# A minibinder at the surface of a heavy-metal-associated domain

The target is a heavy-metal-associated domain-containing protein from Bacillus.

Target sequence: MDESKLQTGVIKVGGMVTQHDADKVLRALHEVWGVRGAHISLNDSEAIFSYDEKAASYHDFQQAIADIGFKIDQKEGSRDIKS

Starting binder sequence: SVNVEEFTREQLVALVKTLVRVMRRNARRQSSRRFRRYYRRFMRRFGGLLERRPVEDFTREELLEILRVGDELFPDILEYLAALARAGRLSADQ

Predicted structure:
């Protein structure tokens, strides 16, 4: 088994207003291979996820959200674990 | 693992179409050698069938076999997609 490290990412998601929007974003996160868990905070307009850093990167999740039409905060990559 | 026998044909079609779409999206990024190996094995077995016919025309047995192998190779993705299907939140077209 690889010695993988769990990372946490938080992405501010623009245009995510309804629960339907949140469901779309949540689905996009779960479709990234290597994700370990995800949830949405509509109140904070945030996507929160955990991932295996040897399988996926923060950029992969940014791209997944952007690909379905939502605005993301540009760049700087993953942050330190905030929560 | 996922119990796909509980789904209607329409739900099975949606699961297969979405699983294949999601696997292809992940394959474009080639995020790990393990994913690439699983994807190659899956497409070697089912790629010809998927190329020749639309998923809507697959028999129930073909759909179930694809999903059973998909659950073995990509269990986390399929488990999530199956949960969406149970909740009525999985569409074959989107």
């Amino acid at each position: 088994m690889d010695e993988s490290k769990l990372q946490t990412g938080v992405i501010k998601v623009g245009g995510m207003v309804t629960q339907h929007d949140a469901d779309k974003v949540l689905r996009a996160l779960h479709e990234v291979w290597g994700v370990r868990g995800a949830h949405i905070s509509l109140n904070d307009s945030e996507a929160i996820f955990s991932y295996d850093e040897k399988a996926a990167s923060y950029h992969d999740f940014q791209q997944a959200i952007a690909d379905i039409g939502f605005k993301i905060d540009q760049k700087e990559g993953s942050r330190d674990i905030k929560s | 693992s996922v119990n796909v026998e509980e789904f209607t044909r329409e739900q099975l079609v949606a699961l297969v179409k979405t699983l294949v779409r999601v696997m292809r999206r992940n394959a474009r990024r080639q995020s790990s050698r393990r994913f690439r190996r699983y994807y190659r094995r899956f497409m070697r077995r089912f790629g010809g069938l998927l190329e020749r016919r639309p998923v809507e025309d697959f028999t129930r047995e073909e759909l179930l076999e694809i999903l059973r192998v998909g659950d073995e190779l990509f269990p986390d993705i399929l488990e999530y997609l199956a949960a969406l299907a149970r909740a009525g939140r999985l569409s074959a077209d989107q």

All structures and binding outcomes described here are computed predictions, not measurements.

## Helix 4 and the residues around the target's Trp33

The first step, Ile77→Pro with Tyr80→Phe in the binder's helix 4, is predicted to destabilize the complex strongly. In the starting design, Ile77 rests on the target's Trp33, and Tyr80 on its Arg27 and His30. The variant cannot be placed reliably. Proline may distort the helix and phenylalanine lacks tyrosine's hydroxyl, but their effects cannot be separated.

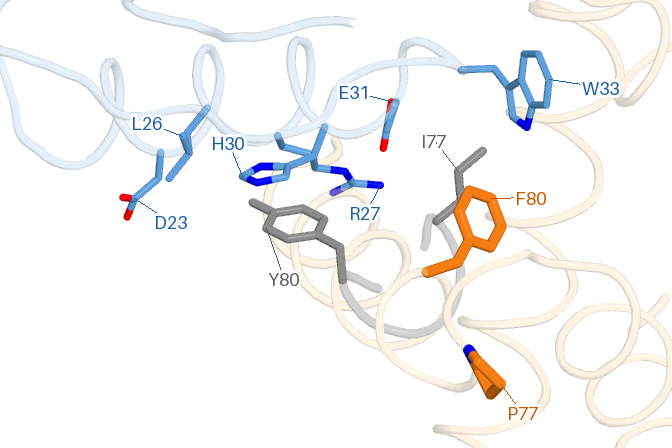
Tyr80→Phe and Ile77→Pro overlaid on the earlier pose near the target's Arg27, His30 and Trp33, with old side chains gray, new ones orange and target residues blue. The close-ups each come from a single predicted structure, whose polar contacts are dashed; the description keeps to bonds found in a majority of the models.

Combining Ser32→Asp, Arg34→Gln and Tyr80→Met also strongly destabilizes the predicted complex. Ser32, in a binder loop, and Arg34, in helix 2, both lie against the target's Trp33, so two parts of the interface change at once. No dependable pose emerges to show which matters more.

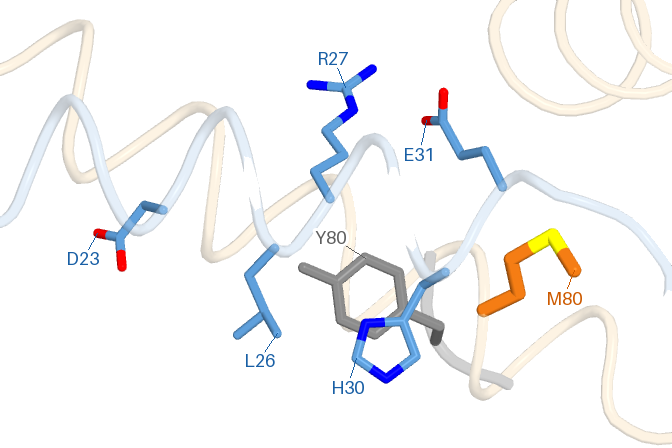
Tyr80→Met overlaid on the earlier pose, beside the target's Arg27 and His30.

Ile77→Glu with Leu81→Phe leaves predicted stability about the same. The binder adopts a different pose, in which Glu77 still touches the target's Trp33 and adds a salt bridge to its Arg36. Phe81 grazes the target's His30, where leucine grazed Glu31. The new charge pair brings no net gain, and the starting design is retained.

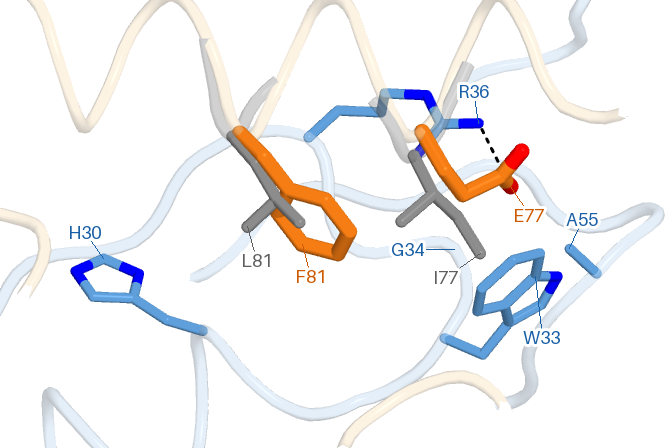
Ile77→Glu and Leu81→Phe near the target's His30, Trp33 and Arg36, with the old binder overlaid on the new pose.

A large destabilization is predicted for Ser31→Arg, Arg34→Tyr and Phe35→Pro together. The binder's Ser31 has no lasting target contact, while Arg34 and Phe35 both meet the target's Trp33. The variant's placement is uncertain. Proline removes an aromatic contact and may disrupt helix 2, making it a plausible but unproven cause.

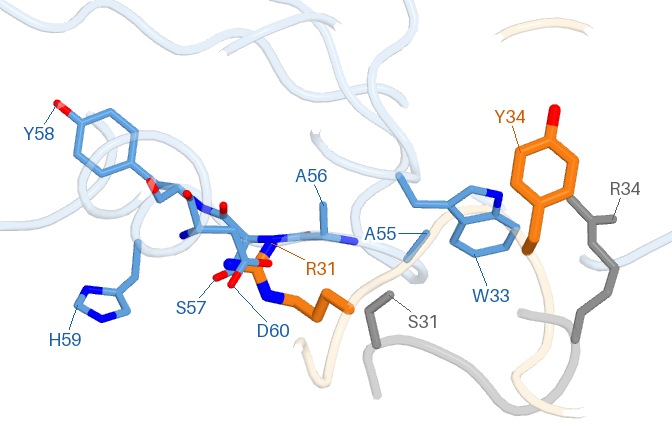
Arg34→Tyr and Ser31→Arg overlaid on the earlier pose, near the target's Trp33, Ala55 and Asp60.

Arg34→Lys with Asp76→Met is predicted to stabilize the complex. Lys34 preserves the packing on the target's Trp33. In helix 4, Asp76 had no persistent contact, whereas Met76 lies against the target's Arg36. A long, flexible side chain may reach the arginine more readily than short aspartate, despite aspartate's complementary charge. Both substitutions are carried forward in the best design so far.

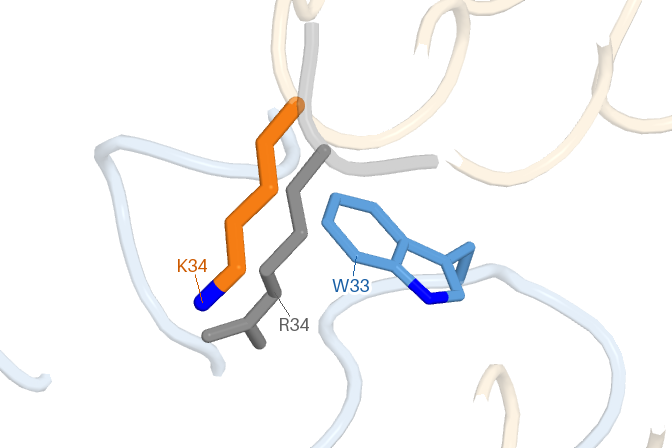
Arg34→Lys beside the target's Trp33.

Predicted stability is essentially unchanged by Ser32→Lys and Leu84→Met. The binder's Ser32 touches the target's Trp33 and Ala55, while lysine shifts to Ala55 and Ala56. In helix 4, Met84 takes over leucine's packing on the target's Arg27, consistent with their similar nonpolar character. The binder's Asn26 loses touch with the target's Val32, and its Arg89 loses a salt bridge to Asp23. Neither substitution is kept.

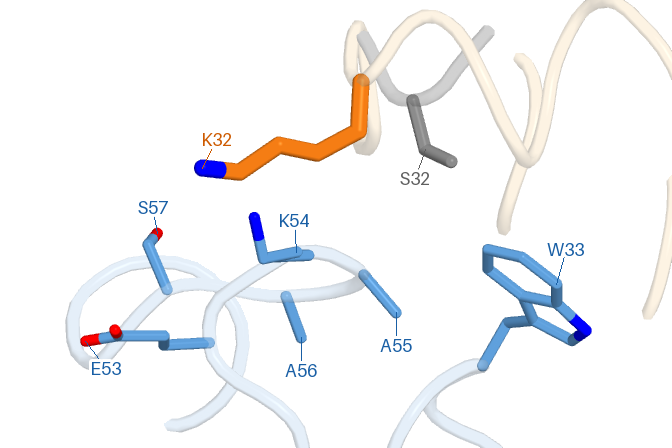
Ser32→Lys near the target's Trp33, Ala55 and Ala56.

## Helix 1 and the target's backbone and charged side chains

Asn26→Tyr with Gln30→Arg is predicted to destabilize the complex severely. Asn26, in the binder's helix 1, hydrogen-bonds to the backbone of the target's Glu31 and Trp33. Gln30, in the following loop, also bonds to the Trp33 backbone, and both pack against that residue. The variant has no reliable pose, perhaps because larger side chains cannot reproduce the close fit of these amides.

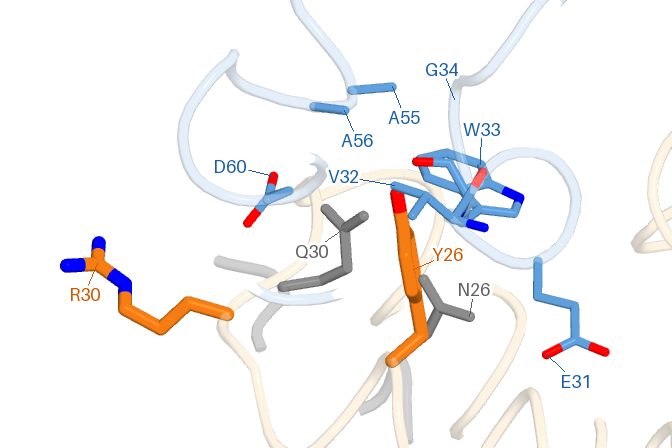
Asn26→Tyr and Gln30→Arg overlaid on the earlier pose, beside the target's Glu31, Val32 and Trp33.

For Val22→Asp with Tyr80→Ile, the prediction is again a large destabilization, with the binder's position unresolved. Val22 packs on the target's Glu31, so aspartate would bring like charges together. Isoleucine removes the ring lying on the target's Arg27 and His30. Every replacement of Tyr80 has fared badly, though always alongside other substitutions.

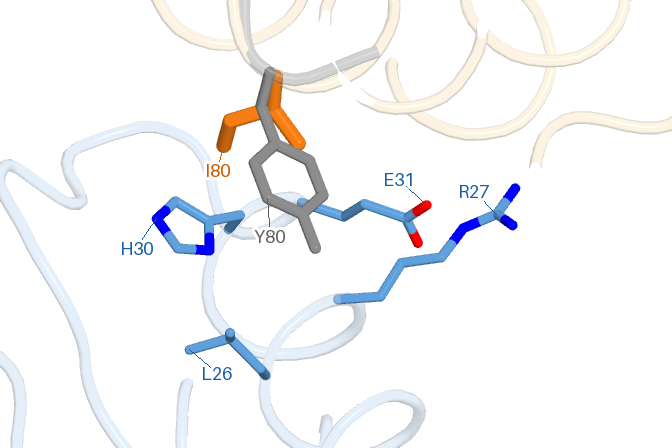
Tyr80→Ile overlaid on the earlier pose, beside the target's Arg27 and His30.

Thr18→Asn and Met76→Arg together stabilize the predicted complex. In helix 1, Thr18 only brushes the target's Arg27 and Glu31, but Asn18 hydrogen-bonds to Arg27. Arg76 keeps the packing on the target's Arg36 despite their like charges. The binder's Arg21 gains a salt bridge to Glu31, while its Arg89 loses the one to Asp23. The new polar contacts may account for the gain, and both substitutions enter the best design so far.

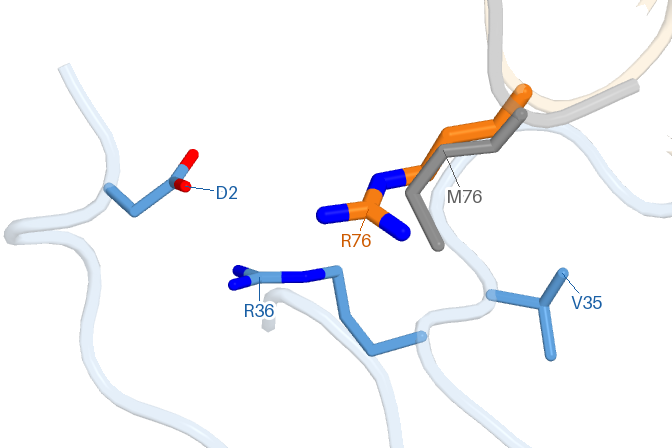
Met76→Arg near the target's Val35 and Arg36.

Asn26→Thr, Arg29→Lys and Leu81→Ala are predicted to destabilize the complex greatly. Threonine may be too short for Asn26's hydrogen bonds to the target backbone. The binder's Arg29 lies across the target's Asp60, Gln63 and Ala64, whereas Leu81 makes only glancing contact. Without a trustworthy pose, the loss cannot be assigned.

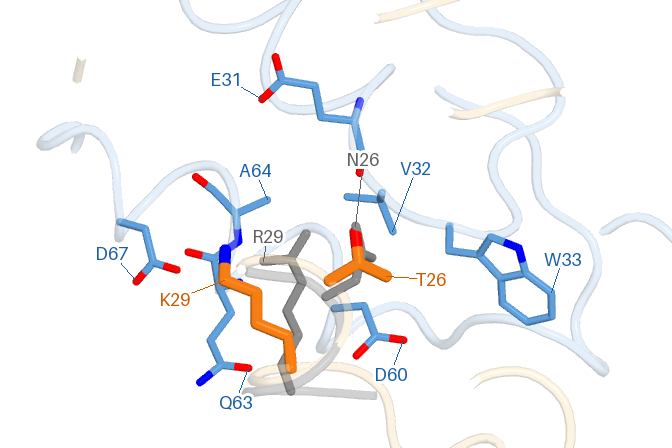
Arg29→Lys and Asn26→Thr overlaid on the earlier pose, near the target's Glu31, Trp33, Asp60 and Gln63.

## The target's arginines and the opposing helices

The pair Arg76→Lys and Leu84→Gln destabilizes the complex in the prediction. Lys76 only skims the target's Val35 and Arg36, and Gln84 gives up leucine's contact with Arg27. Packing thus weakens at both target arginines, whose hydrocarbon stems and flat ends offer useful surfaces despite their charge.

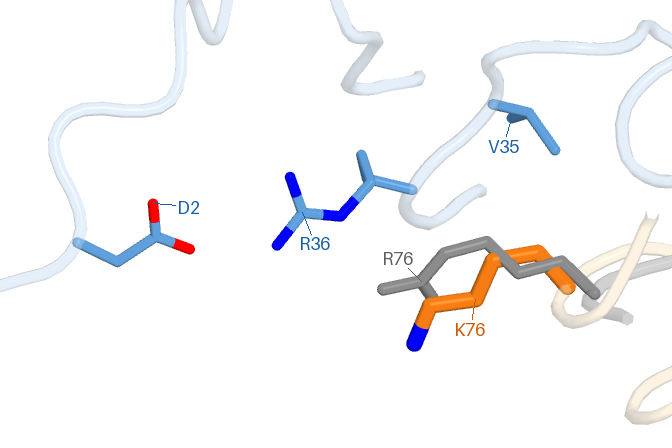
Arg76→Lys near the target's Val35 and Arg36.

A strong destabilization is predicted when Arg21→Asn, Arg29→Glu and Leu84→Asn are combined. The binder's Arg21 had paired with the target's Glu31, and Leu84 had covered Arg27. Glu29 would put a negative charge near the target's Asp60. Each change could hurt, but the variant's pose is too uncertain to tell.

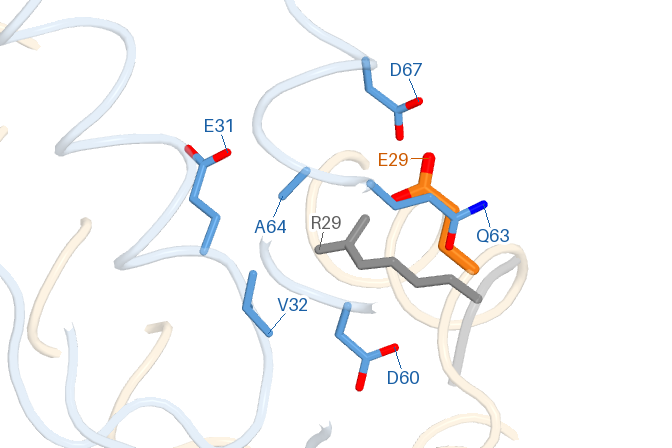
Arg29→Glu overlaid on the earlier pose, near the target's Asp60, Gln63 and Asp67.

Arg28→Asn with Leu84→Lys is predicted to destabilize the complex. Binder position 28, in helix 1, makes no sustained target contact with either side chain. Lys84, however, replaces nonpolar packing with a positive charge near the target's Arg27, making it the likelier cause.

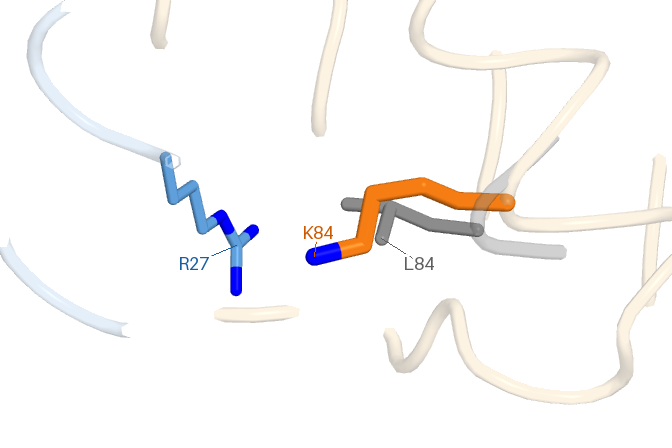
Leu84→Lys beside the target's Arg27.

## The loop and its flanking helices

With Gln30→Pro and Lys34→Tyr, the complex is predicted to be destabilized. Proline loses glutamine's backbone hydrogen bond and packing at the target's Trp33, and merely grazes Asp60. The binder's Tyr34 still meets Trp33 and its Tyr38 joins in, but its Arg21 no longer pairs with Glu31. Extra aromatic packing apparently does not make up for the lost contacts.

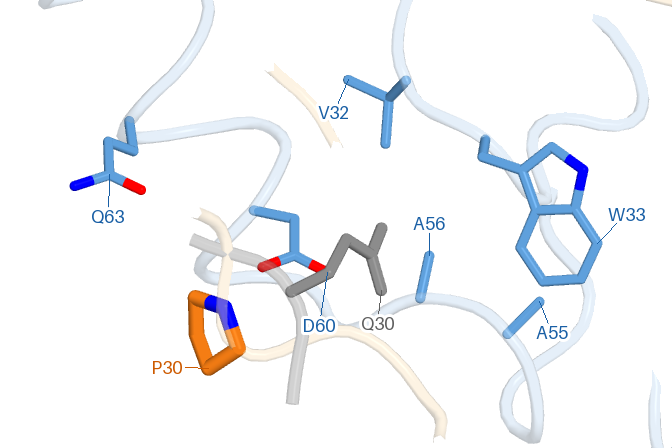
Gln30→Pro near the target's Trp33, Ala55 and Asp60.

Asn18→Phe with Arg89→Glu sharply destabilizes the predicted complex. Phenylalanine cannot make asparagine's hydrogen bond to the target's Arg27 and finds no stable contact instead. The salt bridge from the binder's Arg21 to Glu31 also disappears. Loop residue 89 only brushes Arg27 before and after, so the visible losses lie in helix 1, although the charge reversal may contribute.

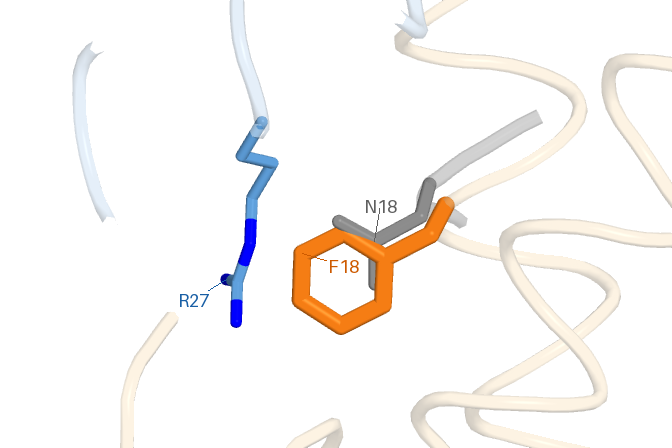
Asn18→Phe near the target's Arg27.

The step combining Arg21→Val, Gln30→Glu and Leu84→Val is predicted to destabilize the complex heavily. None of the new residues holds a contact, so the binder loses links to the target's Glu31, Trp33 and Arg27. Valine is probably too short at either position. Glutamate matches glutamine's shape, but lacks its side-chain hydrogen-bond donor and may be repelled by the target's Asp60.

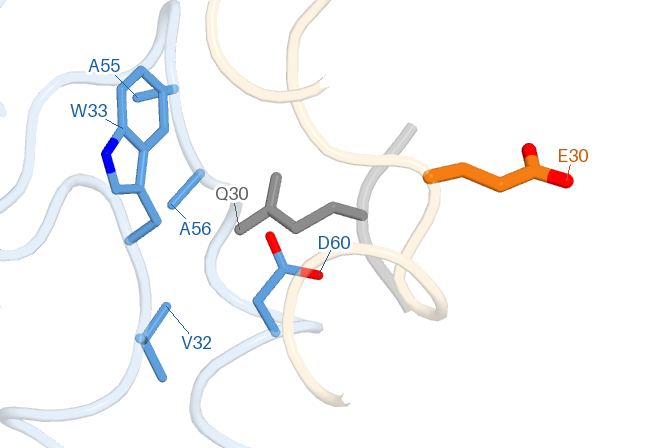
Gln30→Glu near the target's Trp33 and Asp60.

Destabilization is also predicted for Asn26→Trp with Ser32→Glu. Trp26 keeps the hydrogen bond to the target's Glu31 backbone and the packing on Trp33, but loses the Trp33 backbone bond and the Val32 contact. Glu32 hydrogen-bonds to Trp33 and rests on Ala55. The binder's Arg89 regains the target's Asp23, yet its Lys34 and Ile77 leave Trp33, with Ile77 moving to Glu31. The bulky new ring may disturb the packing around the target's tryptophan.

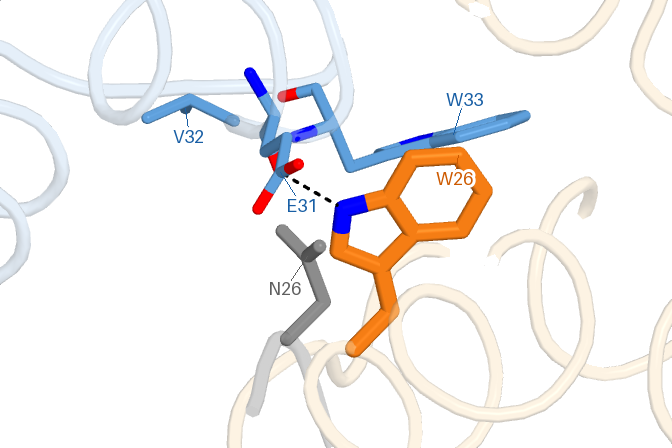
Asn26→Trp beside the target's Glu31, Val32 and Trp33.

## Helix 2 at the target's Trp33

Phe35→Leu, Tyr38→Leu and Arg76→Met are together predicted to stabilize the complex. Leu35 maintains the packing on the target's Trp33, and Leu38 touches it lightly where tyrosine had no regular contact. Met76 packs on the target's Arg36 without charge repulsion, hinting that the earlier gain with Arg76 owed more to Asn18.

Elsewhere, the binder's Arg25 switches its salt bridge from the target's Glu31 to Asp67. Its Gln30 adds a hydrogen bond to the Ala55 backbone and packing on Asp60, while its Asn26 loses the Trp33 backbone bond. No single substitution can be credited, and all three join the best design so far.

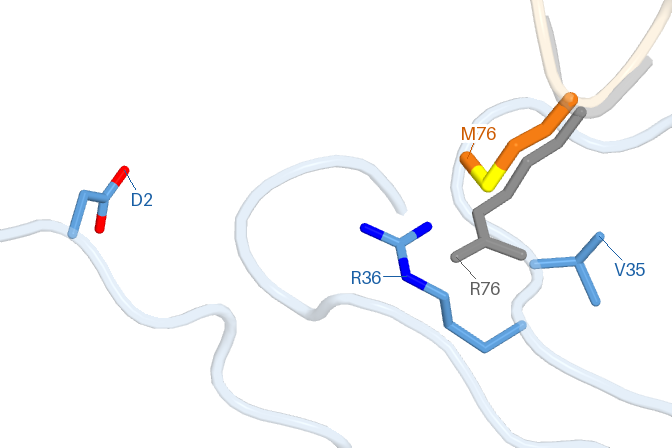
Arg76→Met near the target's Val35 and Arg36.

Leu35→Ile with Arg89→His is predicted to destabilize the complex. Ile35 still packs on the target's Trp33, though its branching may suit a helix less well. The binder's Arg89 forms a salt bridge with the target's Asp23 in the best design so far, whereas histidine only grazes Arg27. That loss may matter here, although earlier steps tolerated it.

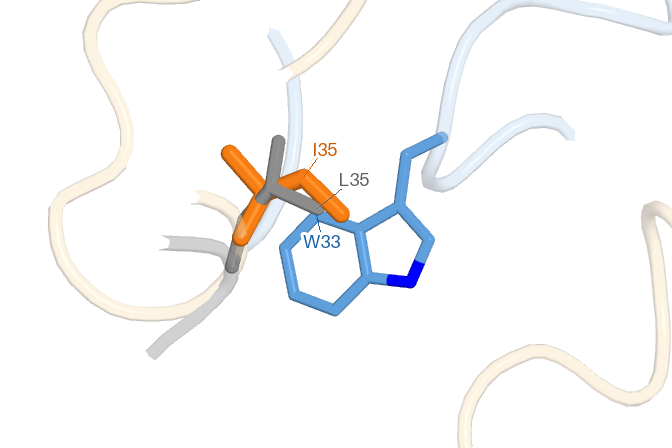
Leu35→Ile beside the target's Trp33.

## The interface as a whole

The best design overall carries Thr18→Asn, Arg34→Lys, Phe35→Leu, Tyr38→Leu and Asp76→Met. Its complex is predicted to be far more stable than the starting one, and its interface is modelled with confidence.

Final binder sequence: SVNVEEFTREQLVALVKNLVRVMRRNARRQSSRKLRRLYRRFMRRFGGLLERRPVEDFTREELLEILRVGDELFPMILEYLAALARAGRLSADQ

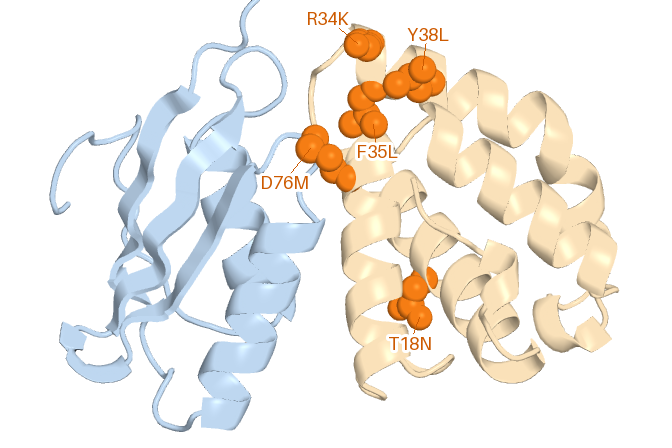
The whole final complex, with the target pale blue, the binder pale orange and side chains that differ from the start as orange spheres.

The predictions favor a binder that surrounds the target's Trp33, using Ser32, Lys34, Leu35 and Ile77 for packing, with no need for an aromatic ring at position 35. They also favor amides at binder positions 26 and 30, where Asn26 bonds to the backbone of the target's Glu31, and Gln30 to that of Trp33 and Ala55.

The target's arginines appear best met by mostly uncharged side chains. Its Arg27 takes a hydrogen bond from the binder's Asn18 and packing from Tyr80, which also covers His30, and from leucine or methionine at 84. Its Arg36 suits a long side chain such as Met76. The favored positive charges face the target's acids: binder Arg21 at Glu31, Arg25 and Arg29 at Asp67, and, less consistently, Arg89 at Asp23.

The predictions discourage proline in the contacting helices or at binder position 30, bulky rings at 18 or 26, acids at 22, 29 or 30, short or polar residues at 84, and replacement of Tyr80. Because every step combines substitutions, these preferences remain inferences from the pattern of outcomes.